# Matching an antibody to a mixed polar and nonpolar site on XisI

A surface that mixes hydrocarbon with charge poses a double problem: a partner must shield the nonpolar groups from water without stranding the ionic ones. This site on the XisI protein of Cyanophyceae was such a surface, with aromatic and aliphatic side chains on strands and loops beside glutamate-rich helices.

Target sequence: MDRLEQYRTEICTVFNQYLKDLPSKEQNETIAICDEKTDNYLLMNVGWNGYQRQHGIFFHLRIIEEKIHIEWNGTEEIVENLIEQGIPESAFIPAFRHPDFRAELAIV

Starting antibody Fv: VH: QVQLVQSGAEVKKPGASVKVSCKASGYTISVGHIQWVRQAPGQGLEWMGEILLMFGLIEYTENFKDRVTMTRDTSTSTVYMELSSLRSEDTAVYYCARESNGFQHFRMLDVWGQGTLVTVSS VL: DIQMTQSPSSLSASVGDRVTITCGASENVDNYLNWYQQKPGKAPKLLIYGALNLEDGVPSRFSGSGSGTDFTLTISSLQPEDFATYYCQNALGHPWTFGQGTKVEIK

All structures were computed, and each effect rests on a prediction model's assessment of the interface, not on measurement. HC and LC mark the antibody's heavy and light chains, each numbered sequentially. Every candidate was made from, and compared with, the template: the best design so far.

## HC S30N + HC E50L + LC D56Y

These mutations were predicted to be deleterious. In the template, HC S30 in CDR-H1 hydrogen-bonded to target E76, HC E50 lay near target R97, and LC D56 formed a salt bridge with target K25. The candidate could not be placed reliably. Removing carboxylates near cationic groups may have hurt, but no single cause was isolated. The starting design was kept.

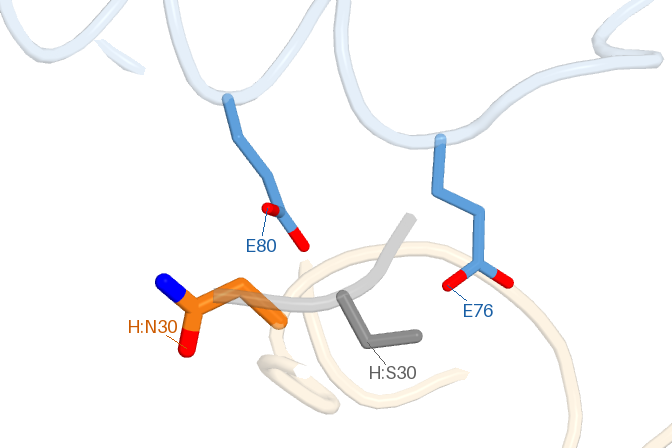
HC S30N near target E76 and E80, with the old side chain gray, the new one orange and target residues blue. Dashes in these pictures mark polar contacts in a single prediction; the discussion ignores those that don't recur across predictions.

## HC V31I + HC F103G

By the model, this candidate was less likely to bind, and it was dropped. HC V31 had rested against target N73, E76 and V79, while HC F103 in CDR-H3 only grazed target Q54 through F58. Isoleucine may have crowded a snug site, although no dependable structure emerged to show this.

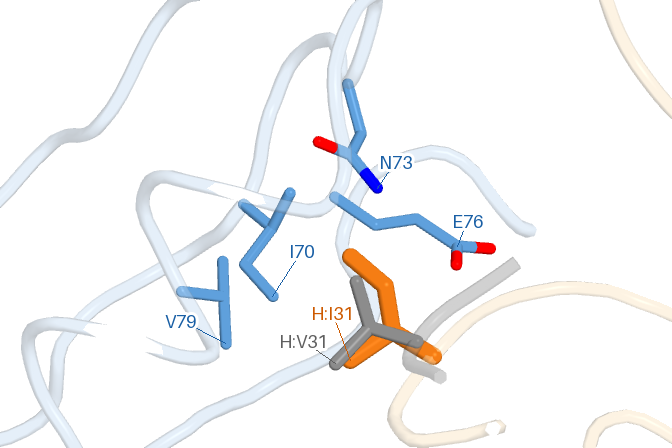
HC V31I among target I70, N73, E76 and V79.

## HC S30G + HC G56L

The pair was predicted to be neutral, and the template stood. Glycine at HC 30 gave up the hydrogen bond to target E76, HC L56 found no stable partner, and neighbouring HC L57 lost its packing against target E104. The serine's hydrogen bond therefore seemed dispensable.

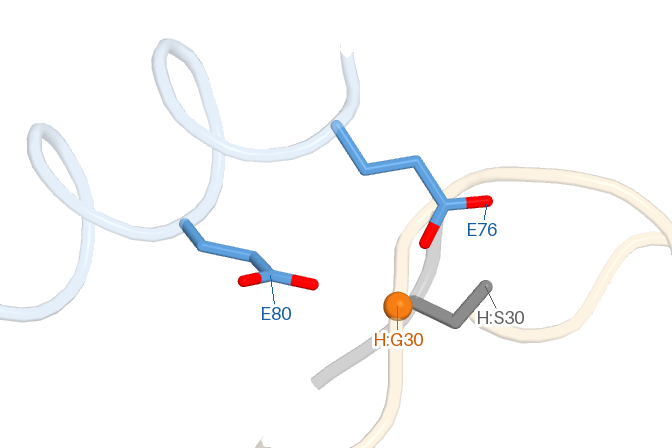
HC S30G beside target E76 and E80.

## HC L52F + HC L57M

These CDR-H2 mutations were expected to reduce affinity. HC L52 had contacted target F96, and HC L57 had lain along target R97, R102, A103 and E104. Both replacements were hydrophobic, yet the binding geometry became uncertain, suggesting that shape mattered at one or both positions. The leucines stayed.

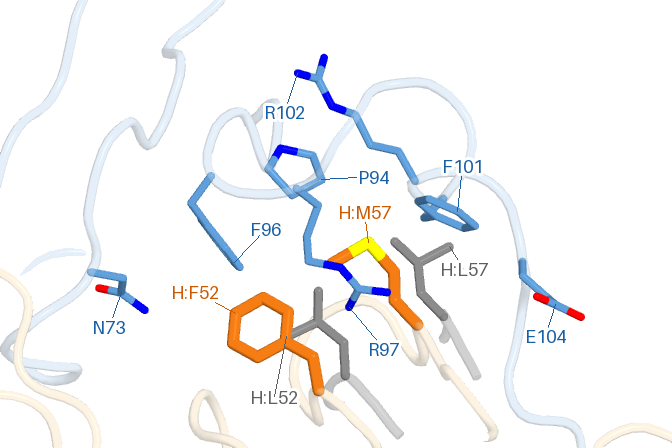
HC L52F + HC L57M with target F96, R97, R102 and E104.

## HC S30R + HC N101H

This combination was expected to enhance affinity and became the template. In place of serine's hydrogen bond to target E76, HC R30 formed salt bridges with target E80 and E89 and packed against target I83. Arginine suits such a spot, offering a hydrocarbon stem and a cationic tip.

In CDR-H3, HC H101 kept contact with target W72 and added target F96, but lacked asparagine's hydrogen bond to the target N73 backbone. Packing also lapsed between HC I29 and target I83, and between HC L57 and target A103. The new interactions presumably outweighed these losses, though neither mutation was tested alone.

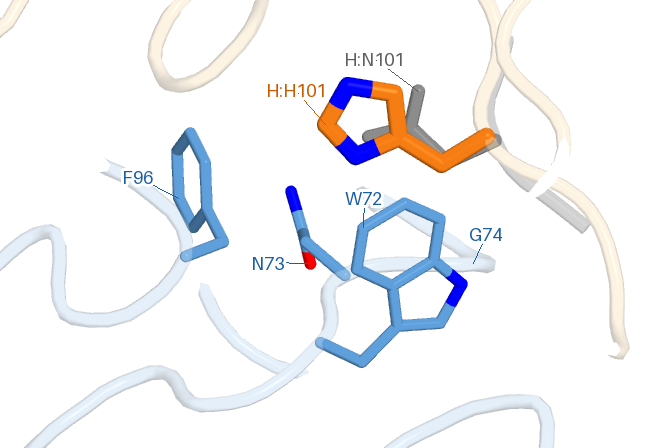
HC N101H beside target W72, N73, G74 and F96.

## HC M54L + HC F55W

The model judged this candidate more likely to bind, and both mutations were carried forward. HC L54 preserved methionine's contacts with target I83, E89 and F92. HC W55 retained target F92, I93 and P94, extended to target I70 and F96, and hydrogen-bonded to the target F92 backbone. Indole offers a broader face than phenyl and an NH donor, a plausible advantage on a nonpolar strand with accessible backbone.

Meanwhile, HC H101 traded its target F96 contact for the hydrogen bond to target N73, and HC L52 exchanged target P94 for R97.

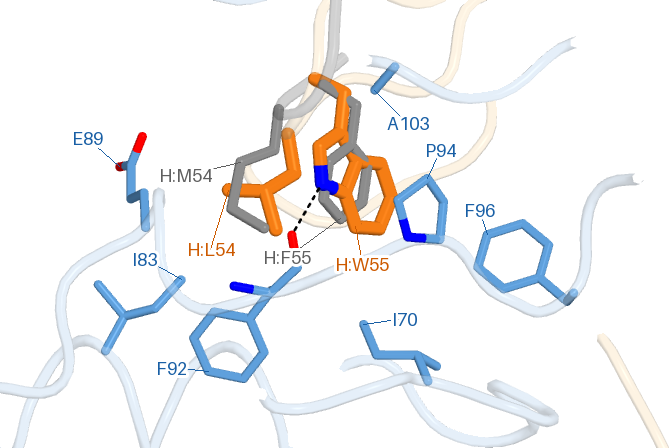
HC M54L + HC F55W with target I70, I83, E89, F92, P94 and F96.

## HC T28K + HC L54H

A strongly deleterious effect was predicted, and the template was retained. HC T28 had only skirted target E80, whereas HC L54 had nestled against target I83, E89 and F92. A polar imidazole may have suited that largely nonpolar patch poorly, but the candidate gave no trustworthy complex to inspect.

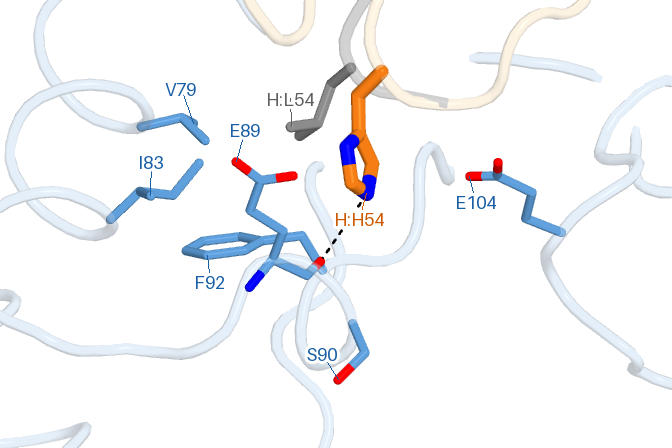
HC L54H near target V79, I83, E89 and F92.

## HC L52G + LC Y49H

This pair was expected to reduce affinity sharply and was discarded. HC L52 had packed against target F96 and R97, while the framework residue LC Y49 had no lasting target contact. The model could not settle on a binding mode. Loss of the leucine's packing was the simpler explanation, though an indirect framework effect remained possible.

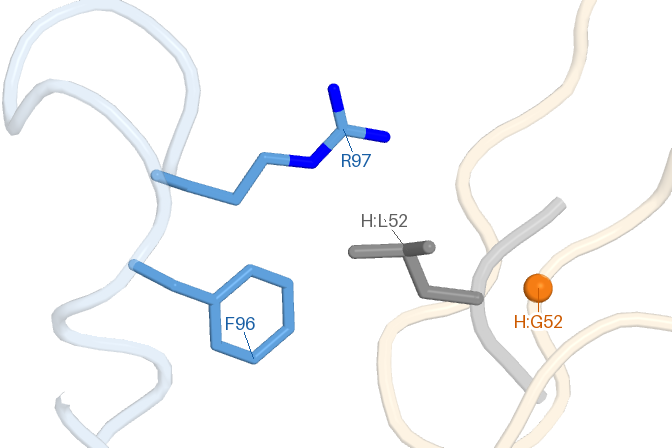
HC L52G beside target F96 and R97.

## HC G32A + HC F103L + LC N53G

Binding was less likely for this candidate, by the model, so the template stood. HC A32, like glycine, merely brushed target E76, and LC G53 lost marginal contacts with target Q52 and Q54. HC L103 packed against target G56 and F58, where phenylalanine had made only glancing contact, and HC H101 regained target F96. These contacts did not explain the decline.

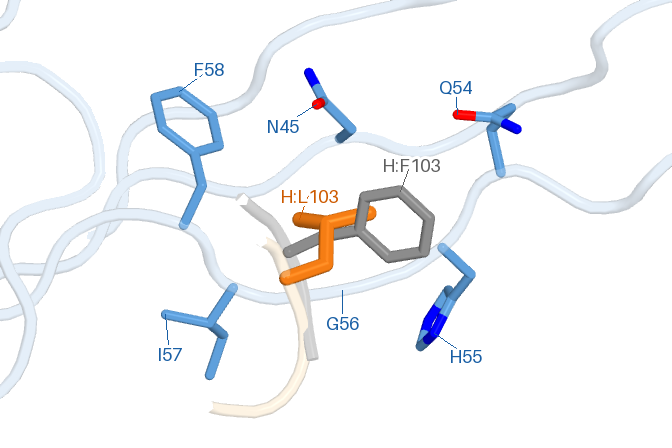
HC F103L along target Q54 through F58.

## HC R30E + HC V31I

The model found this candidate far less likely to bind, and it was set aside. HC R30 had paired with target E80 and E89, and HC V31 had contacted target E76, V79 and E80. No reliable placement was obtained. Glutamate probably turned attraction into repulsion, although HC V31I, also present in an earlier unfavourable candidate, may have contributed.

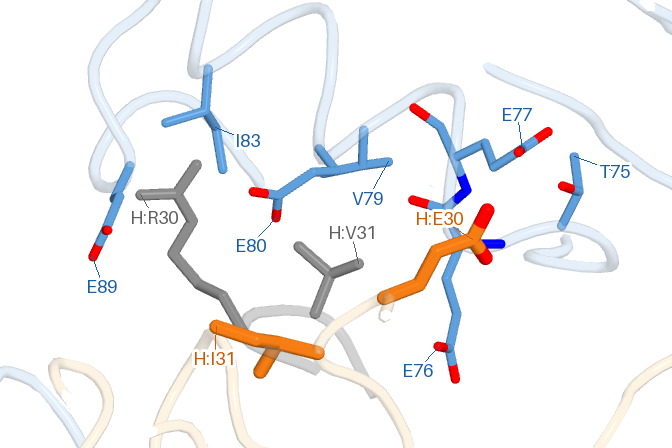
HC R30E + HC V31I, laid onto the template's pose, near target E76, V79, E80, I83 and E89.

## HC R98L + HC F103P

Affinity was expected to stay about the same, and the pair was not adopted. HC L98 lost arginine's fleeting contact with target E76, while HC P103 settled against target G56 and F58. The aromatic ring at HC 103 appeared unnecessary, unless opposing effects had cancelled.

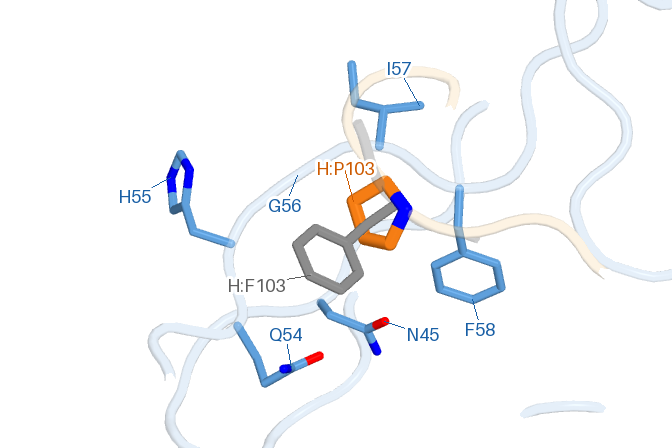
HC F103P with target N45 and Q54 through F58.

## HC T28S + HC H33V

These CDR-H1 mutations were predicted to be beneficial and entered the template. HC S28 packed against and hydrogen-bonded to target E80, which threonine had scarcely reached. HC V33 kept histidine's contact with target F96 but lost a backbone hydrogen bond to target E76.

Elsewhere, HC E99 gained a salt bridge with target R97 and HC L57 recovered target E104, while HC L52 released target R97 and HC L54 released target F92. The smaller side chains may have let the loops settle more favourably.

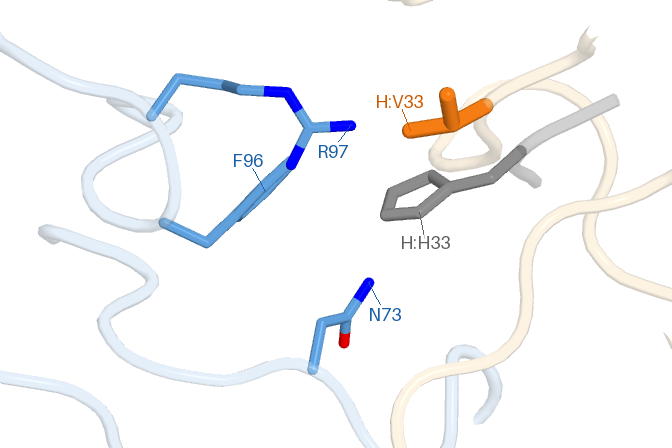
HC H33V near target N73, F96 and R97.

## HC R30N + HC L52V

A large reduction in affinity was expected, leaving the template unchanged. HC R30 had bridged target E80 and E89, and HC L52 had covered target P94 and F96. The candidate's orientation was uncertain, but neutral asparagine could not sustain salt bridges, and valine may have fallen short of the rings. Either loss could have dominated.

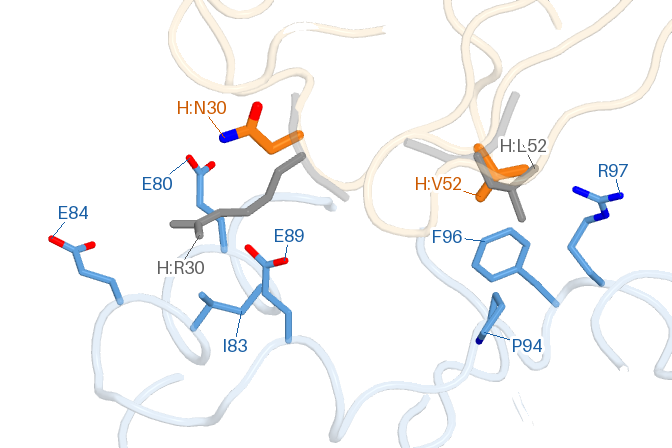
HC R30N + HC L52V with target E80, I83, E89, P94 and F96.

## HC F106N + HC R107I

This CDR-H3 pair was expected to enhance affinity and was carried forward. HC R107 had packed against target W72 while holding its positive charge close to target R97. Isoleucine kept the packing and plausibly relieved that repulsion. HC N106, like phenylalanine, only grazed target W72. In addition, HC F103 gained packing against target G56 and LC H94 against target R97, while LC N53 lost a hydrogen bond to target Q52.

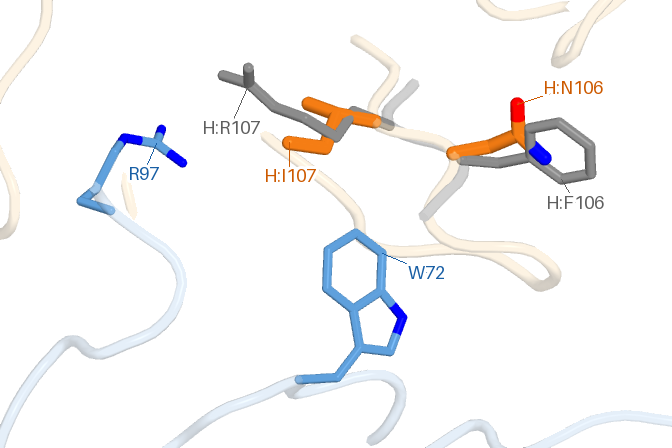
HC F106N + HC R107I beside target W72 and R97.

## HC F103P + LC Y32K + LC H94L

Together these mutations were predicted to be beneficial, and the candidate became the template. In CDR-L3, LC L94 packed against target F101, whereas histidine had contacted target R97. HC P103 gave up phenylalanine's contacts with target G56 and F58, and LC 32 had no steady partner before or after. The leucine's nonpolar contact was a plausible source of the gain, but it was not isolated.

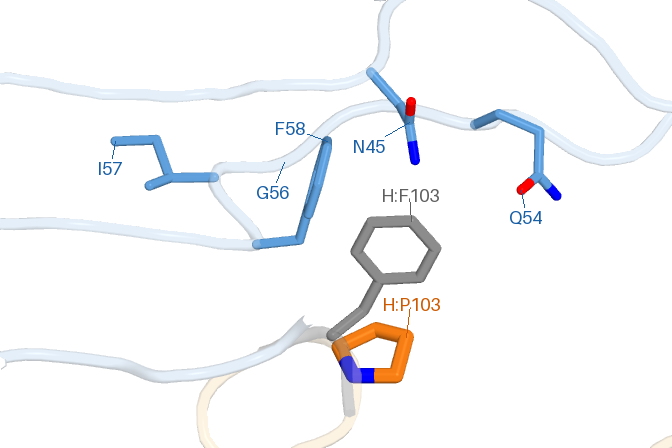
HC F103P near target Q54, G56, I57 and F58.

## The resulting design and the site's preferences

The last candidate was the best overall, with a confidently modelled interface, and was far more likely to bind than the starting design, by the model. It carried HC T28S + S30R + H33V + M54L + F55W + N101H + F103P + F106N + R107I and LC Y32K + H94L.

Final sequence: VH: QVQLVQSGAEVKKPGASVKVSCKASGYSIRVGVIQWVRQAPGQGLEWMGEILLLWGLIEYTENFKDRVTMTRDTSTSTVYMELSSLRSEDTAVYYCARESHGPQHNIMLDVWGQGTLVTVSS VL: DIQMTQSPSSLSASVGDRVTITCGASENVDNKLNWYQQKPGKAPKLLIYGALNLEDGVPSRFSGSGSGTDFTLTISSLQPEDFATYYCQNALGLPWTFGQGTKVEIK

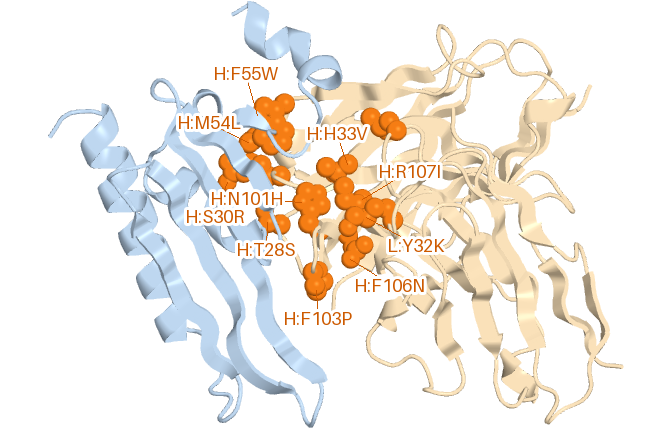
The final complex, with the target pale blue, the antibody pale orange and side chains differing from the start as orange spheres.

The predictions favoured a closely fitted nonpolar core. Leucines at HC 52, 54 and 57 flanked a tryptophan at HC 55, which covered the target patch around F92, P94 and F96 and hydrogen-bonded to its backbone. Compact valines at HC 31 and 33 met target V79 and F96, respectively. HC H101, G102, H105 and I107 gathered around target W72, and LC L94 met target F101.

Around this core, they favoured complementary polar groups: arginine at HC 30 for target E80 and E89, serine at HC 28 for target E80, and glutamates at HC 50 and 99 for target R97.

Since mutations always came in groups, the cautions remained inferences. The predictions argued against resizing HC L52, enlarging HC V31, making HC 54 polar, removing or reversing the charge of HC R30, and leaving a cation beside target R97.